The target, a DUF2237 domain-containing protein, has the sequence: MAERNVLGGELEQCGTSPMTGFYRDGCCTSGPEDLGSHTICAVVTSEFLEHQRGIGNDLATPMPEYGFPGLVPGDRWCVTALNWARAHRDGAAAHVVLAATNEAVLRVVPLEALRQHAVDVPPDLSSLT

The starting binder, a nanobody (VHH), has the sequence: AVQLQASGGGFVQPGGSLRLSCAASGFTSNKIPSGWFRQAPGKEREFVSYIDGLGDLTYYADSVKGRFTISRDNSKNTVYLQMNSLRAEDTATYYCAKKLNDFGFSRSEEYPYWGQGTQVTVSS

The site consists mostly of loops. It includes the target's Phe22 and Arg24, a loop bearing Leu35, Gly36 and His38, the stretch from Gly54 to Leu59, and the hydrophobic side chains of Met63, Tyr66 and Phe68. Strand residues Trp77 and Thr80 and helical residues Leu82, Asn83 and Arg86 also contribute. Initially, the nanobody's CDR1 meets target Gly56, CDR2 forms salt bridges with Arg86, and CDR3 covers much of the remainder.

All structures and binding effects described here are computational predictions, not measurements. Numbering runs sequentially along each chain and follows no antibody scheme. Each trial is compared with the parent sequence, meaning the best design up to that point.

## Trial 1: G53F

G53F gives a poorer predicted binder and is set aside. Gly53, in CDR2, only grazes target Ile55, and with phenylalanine there the nanobody cannot be placed reliably. The position may lack room for a ring.

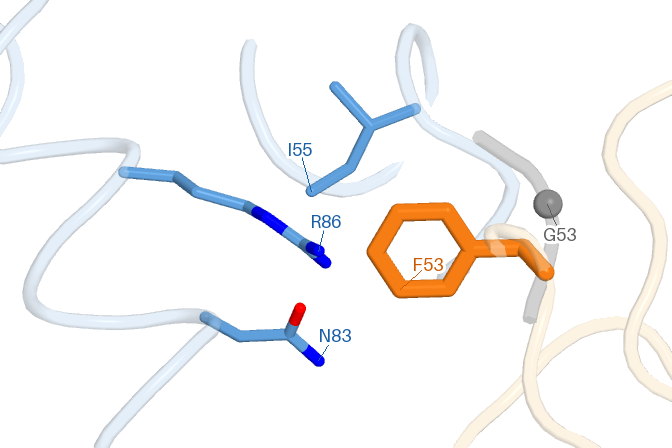
G53F near target Ile55, Asn83 and Arg86, with the old side chain in gray, the new one in orange and target residues in blue. Dashes in these pictures mark polar contacts in a single prediction; the description keeps to bonds found in a majority of the models.

## Trial 2: Y59I

Y59I leaves predicted binding about the same, so the parent sequence stands. In CDR2, Tyr59 rests against target Leu35 and hydrogen-bonds to its backbone. Isoleucine keeps only the nonpolar contact, which suggests that the hydrogen bond adds little.

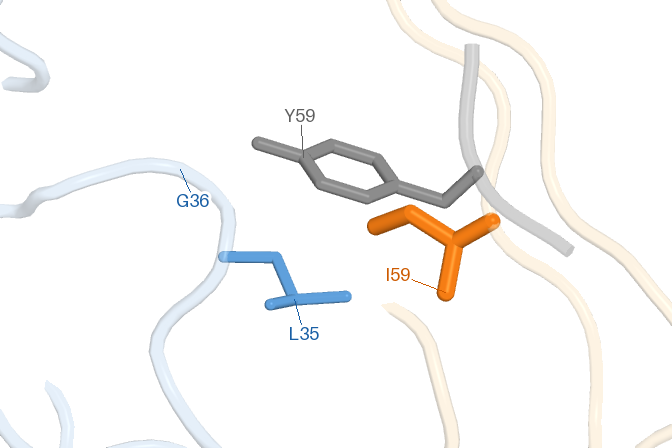
Y59I beside target Leu35 and Gly36.

## Trial 3: F103Q

F103Q makes a better predicted binder, which becomes the parent sequence. Phe103, in CDR3, lies against target Arg24 and Trp77. Glutamine instead meets Leu59, Phe68 and Trp77 and hydrogen-bonds to the tryptophan, although binder Asn101 loses its packing against target Asn57. A slimmer, polar side chain may fit this partly aromatic surface more easily.

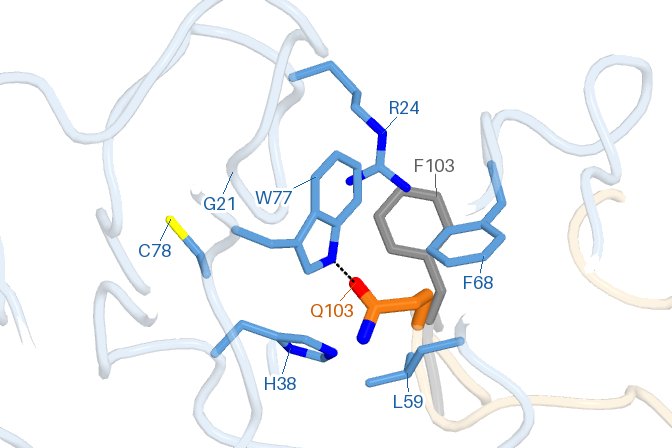
F103Q among target Arg24, His38, Leu59, Phe68 and Trp77.

## Trial 4: N101V

With N101V the nanobody is a far poorer predicted binder, and asparagine is kept. Asn101 in CDR3 only brushes target Asn57, Asp58, Leu59 and Phe68, yet the valine variant has no dependable binding geometry. Such light contacts do not explain the loss; a β-branched side chain may distort the loop.

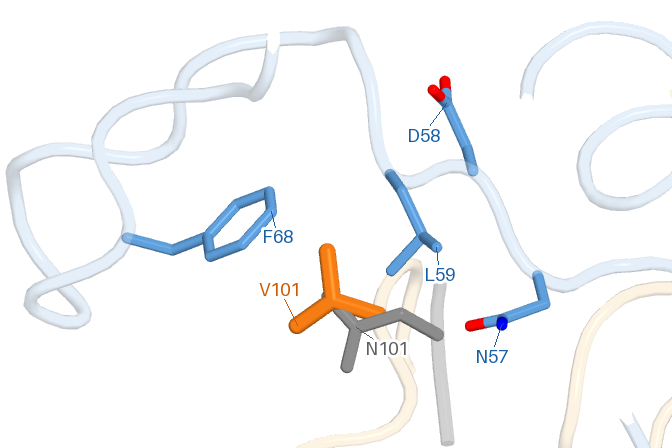
N101V near target Asn57, Asp58, Leu59 and Phe68.

## Trial 5: Y59L+Q103T+G104S

Y59L+Q103T+G104S yields a far better predicted binder, and all three mutations are carried forward. Binder Leu59 still meets target Leu35, without tyrosine's hydrogen bond. Thr103 stays against target Phe68 and Trp77 but gives up the bond to Trp77 and the contact with target Leu59. Ser104, like glycine, lightly touches target Phe22 and His38.

Elsewhere, binder Phe105 gains contact with target His38, and binder Arg107 approaches the similarly charged target Arg24. This trial alone cannot assign the gain to any one mutation.

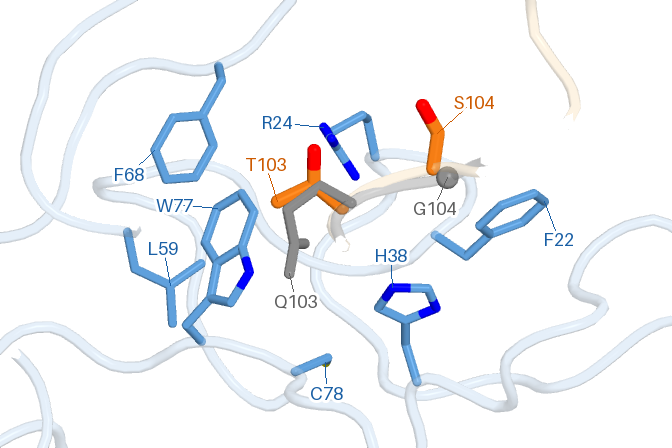
Q103T+G104S with target Phe22, His38, Leu59, Phe68 and Trp77.

## Trial 6: S104G

The reversion S104G produces a far poorer predicted binder, so serine stays. Glycine has no persistent contact with the target, while binder Asn101 gains one with target Leu59. Ser104 thus matters more than its faint contacts with target Phe22 and His38 suggest, perhaps because it restrains a loop that glycine leaves too flexible.

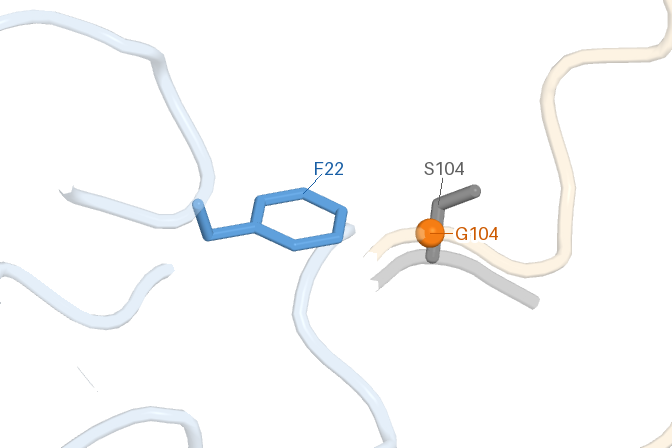
S104G beside target Phe22.

## Trial 7: P33D

P33D is a far poorer predicted binder and is dropped. Pro33 in CDR1 sits against target Gly56, which aspartate hardly reaches, and binder Phe105 loses its packing with target His38. A rigid, nonpolar ring probably suits this patch of backbone better than a charge that is costly to remove from water.

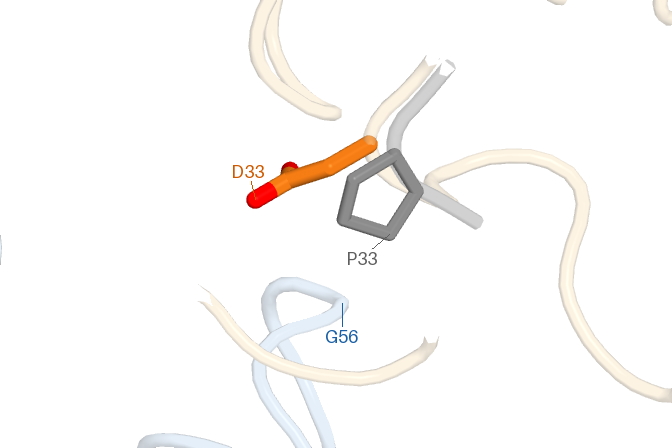
P33D beside target Gly56.

## Trial 8: K31S+L57V+D102G

Together, K31S+L57V+D102G make a far poorer predicted binder, and none is retained. In the parent sequence, Lys31 skims target Gly54 to Gly56 and Leu57 leans on target Leu82. Asp102 hydrogen-bonds to target Asn57, Thr80 and Asn83 through its side chain, and to His38 and Asn57 through its backbone. The variant cannot be positioned with confidence. Disruption of the aspartate's network is a plausible cause, though the mutations are not tested separately.

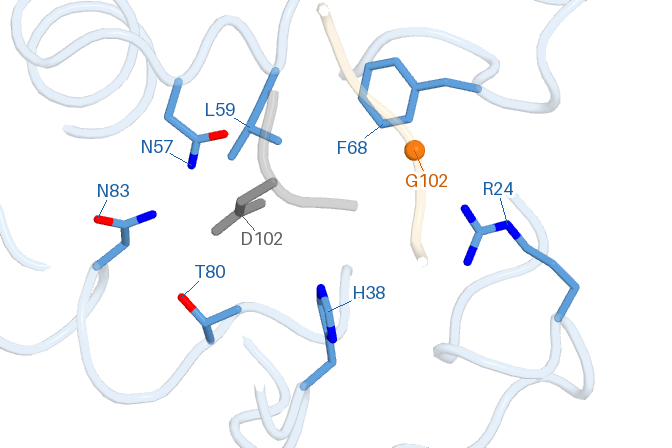
D102G, overlaid on the earlier design's pose, with target His38, Asn57, Thr80 and Asn83.

## Trial 9: L59Y

Restoring tyrosine by L59Y gives a better predicted binder and a new parent sequence. Both side chains lie against target Leu35, so the local contact does not explain the gain. Farther away, binder Lys31 gains a hydrogen bond to the backbone of target Gly54, binder Leu57 meets target Arg86, and binder Phe105 loses its packing against target His38.

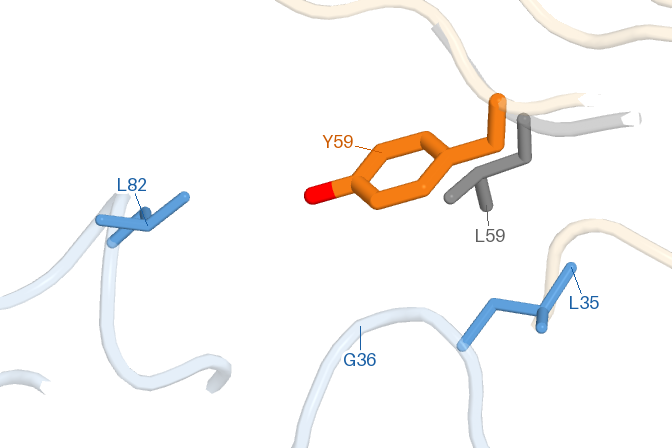
L59Y near target Leu35, Gly36 and Leu82.

## Trial 10: F105H

A better predicted binder results from F105H, which is carried forward. Phe105 in CDR3 presses on target Leu35 and Gly36, whereas histidine only grazes these residues, His38 and Thr80. Binder Tyr59 now reaches Gly36 and regains its hydrogen bond to the Leu35 backbone, so the smaller ring may let it settle. The gain comes despite the loss of binder Leu57's contact with target Arg86 and of binder Asn101's bond to the target Asp58 backbone.

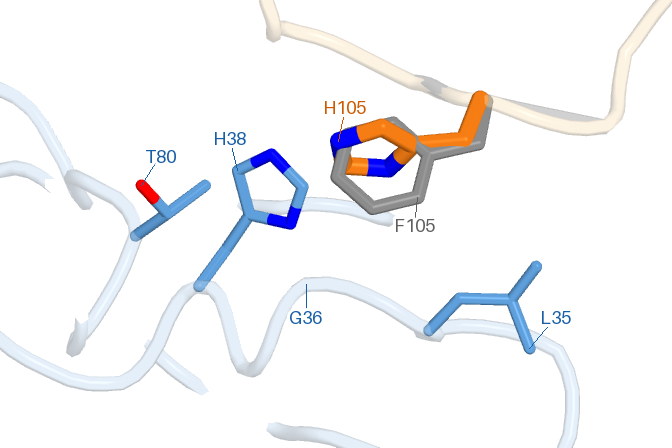
F105H among target Leu35, Gly36, His38 and Thr80.

## Trial 11: E110M

E110M turns the nanobody into a far poorer predicted binder and is rejected. Glu110 in CDR3 has only marginal contact with target Arg24 and Tyr66. Methionine settles on target Gly67, and binder Leu100 and Asn101 gain packing, but binder Tyr59, Asp102 and Thr103 lose hydrogen bonds to target Leu35, Asn57 and His38, respectively. The glutamate may help offset the neighboring positive charges of target Arg24 and binder Arg107.

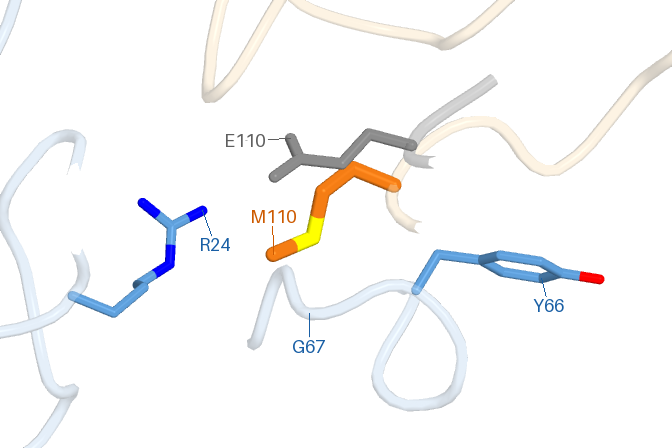
E110M near target Arg24, Tyr66 and Gly67.

## Trial 12: Y59F

Y59F gives a comparable predicted binder, and the parent sequence keeps tyrosine. Phenylalanine preserves the packing against target Leu35 and Gly36 without the hydrogen bond, while binder Arg107 is no longer close to target Arg24. As with isoleucine earlier, the hydroxyl appears dispensable.

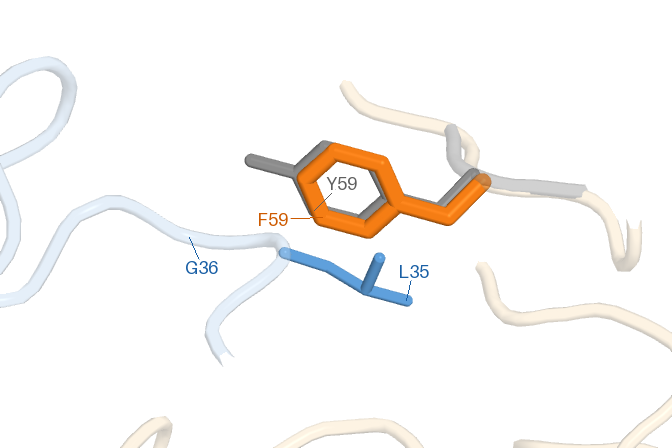
Y59F beside target Leu35 and Gly36.

## Trial 13: E110F

The E110F variant is a far poorer predicted binder and is not kept. The ring lies on target Tyr66 and Gly67, where glutamate made little contact, and binder Leu100 and Asn101 again gain packing. Binder Tyr59 and Thr103 again lose their hydrogen bonds. Even with binder Arg107 away from target Arg24, extra hydrophobic contact seems not to repay the disturbed polar interactions.

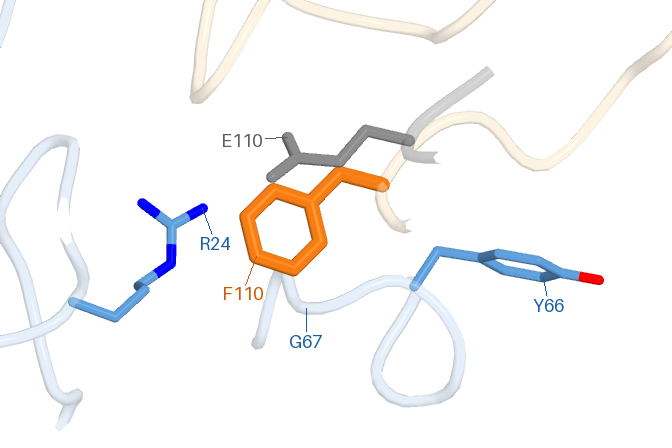
E110F near target Arg24, Tyr66 and Gly67.

## Trial 14: N101Y+R107I+E109A

N101Y+R107I+E109A gives a far poorer predicted binder, leaving the parent sequence unchanged. No reliable complex emerges. Binder Arg107 normally lies against target Phe22 and hydrogen-bonds to its backbone, a bond that an isoleucine side chain cannot make. Asn101 and Glu109 touch the target only lightly, the latter at Tyr66. Position 101 is already sensitive to valine, but any of the three mutations could contribute.

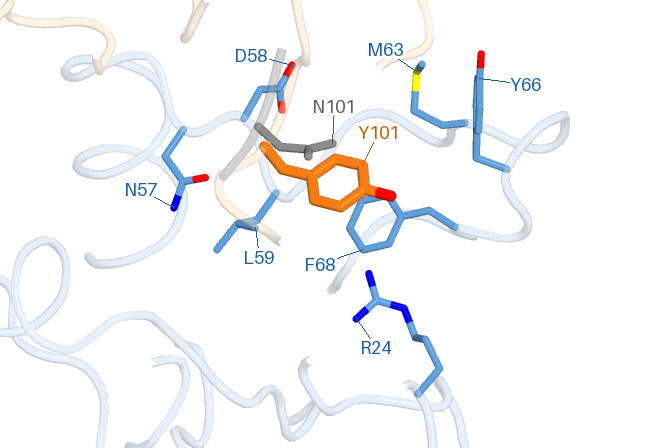
N101Y among target Asn57, Asp58, Leu59, Met63 and Phe68.

## Trial 15: H105N+E110I+P112F

Combining H105N+E110I+P112F makes a far poorer predicted binder, which is discarded. Its placement on the target is uncertain. In the parent sequence, His105 and Glu110 make glancing contacts, while Pro112 in CDR3 nestles against target Met63 and Tyr66. Losing the glutamate might suffice, given the single mutations there, and a bulky ring at 112 may add crowding.

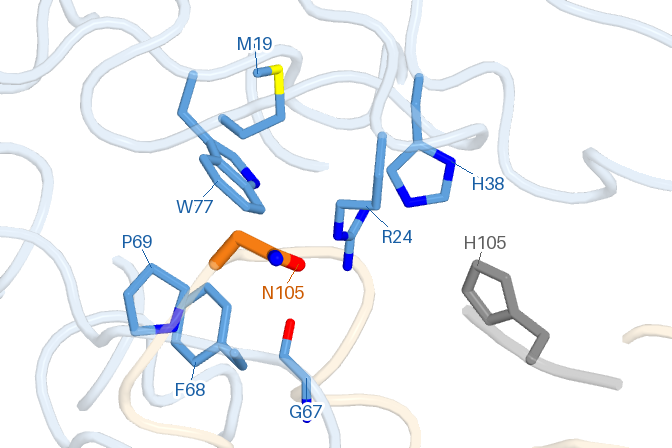
H105N, overlaid on the earlier design's pose, with target Arg24, His38, Phe68 and Trp77.

## Trial 16: K31F+E110P+P112A

With K31F+E110P+P112A, the result is a far poorer predicted binder, and the parent sequence stands. This variant also lacks a well-defined bound position. Lys31 in CDR1 only skirts target Gly54 and Gly56, while the other mutations remove Glu110's charge and Pro112's ring. Moving a proline could reshape CDR3, although the individual effects are unresolved.

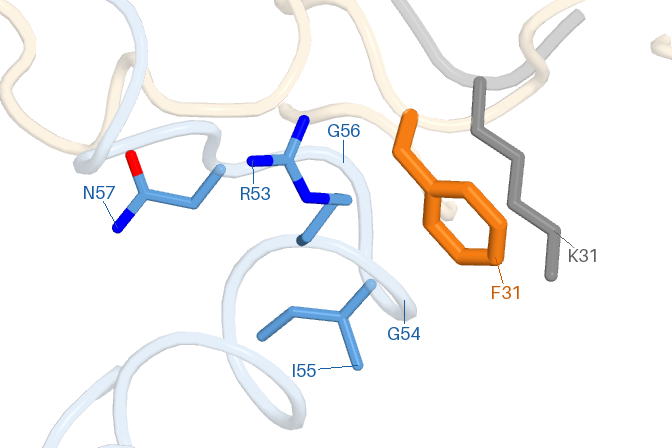
K31F, overlaid on the earlier design's pose, with target Arg53 through Asn57.

## Trial 17: T103F

T103F leads to a far poorer predicted binder, so threonine remains. Phenylalanine keeps the backbone hydrogen bond to target His38 and the contacts with Phe68 and Trp77, and adds target Leu59. Meanwhile, binder Tyr59 loses its packing on target Gly36, and binder Arg107 moves away from target Arg24. These contacts hardly explain so large a drop, but phenylalanine also trails glutamine here, suggesting that the ring is too bulky.

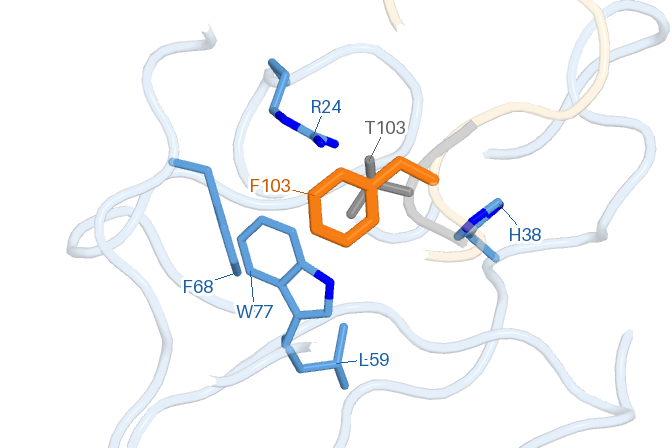
T103F among target Arg24, His38, Leu59, Phe68 and Trp77.

## Trial 18: G53V

G53V is a far poorer predicted binder and is not adopted. Valine makes fuller contact than glycine, reaching target Ile55 and Gly56, and binder Leu100 gains target Met63. However, binder Leu54 loses its packing on Ile55, and binder Tyr59 its bond to target Leu35. Taken with G53F, this suggests that a side chain here displaces CDR2.

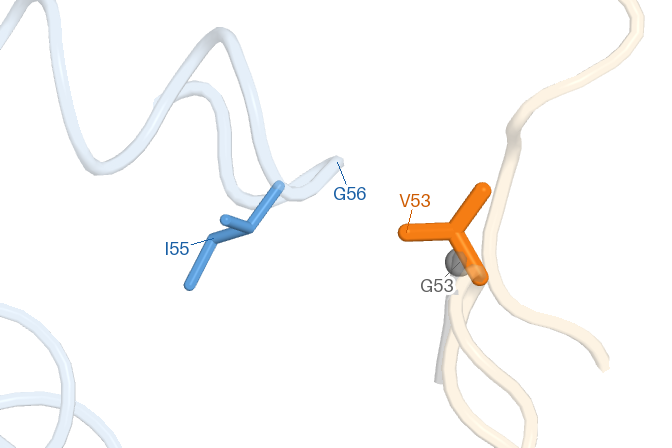
G53V beside target Ile55 and Gly56.

## The final design and its interface

The best design overall is that of trial 10, a far better predicted binder than the start, from which it differs by F103T+G104S+F105H. Its complex is modelled with confidence, and its sequence is: AVQLQASGGGFVQPGGSLRLSCAASGFTSNKIPSGWFRQAPGKEREFVSYIDGLGDLTYYADSVKGRFTISRDNSKNTVYLQMNSLRAEDTATYYCAKKLNDTSHSRSEEYPYWGQGTQVTVSS

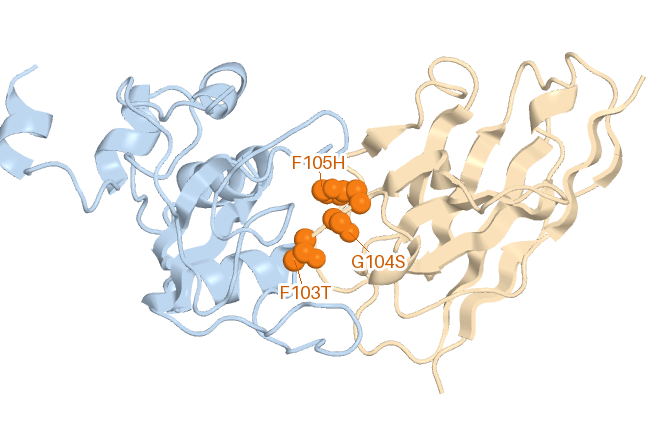
The whole final complex, with the target in pale blue, the binder in pale orange and the side chains that differ from the start as orange spheres.

Against this target, the predictions favor a polar center in CDR3. Binder Asp102 hydrogen-bonds to target Asn57, Thr80 and Asn83, while the loop's backbone bonds to His38, Asn57 and Asp58. The next positions favor a modest polar side chain such as threonine at 103, serine over glycine at 104, and histidine over phenylalanine at 105.

Around this center, binder Pro33 rests on target Gly56, and binder Phe47 and Tyr59 on target Leu35. Phenylalanine or isoleucine serves about as well as tyrosine at 59, and leucine less well. The model also pairs binder Asp52 and Asp56 with target Arg86, Leu54 with Ile55, Arg107 with Phe22, and Pro112 with Met63 and Tyr66, though none of these binder residues is mutated alone.

The predictions further favor keeping Gly53, Asn101 and Glu110, however lightly they touch the target. The substitutions to avoid are aspartate at 33 and added hydrophobic bulk at 53, 101, 103 or 110, which lowers predicted binding even where it creates new contacts.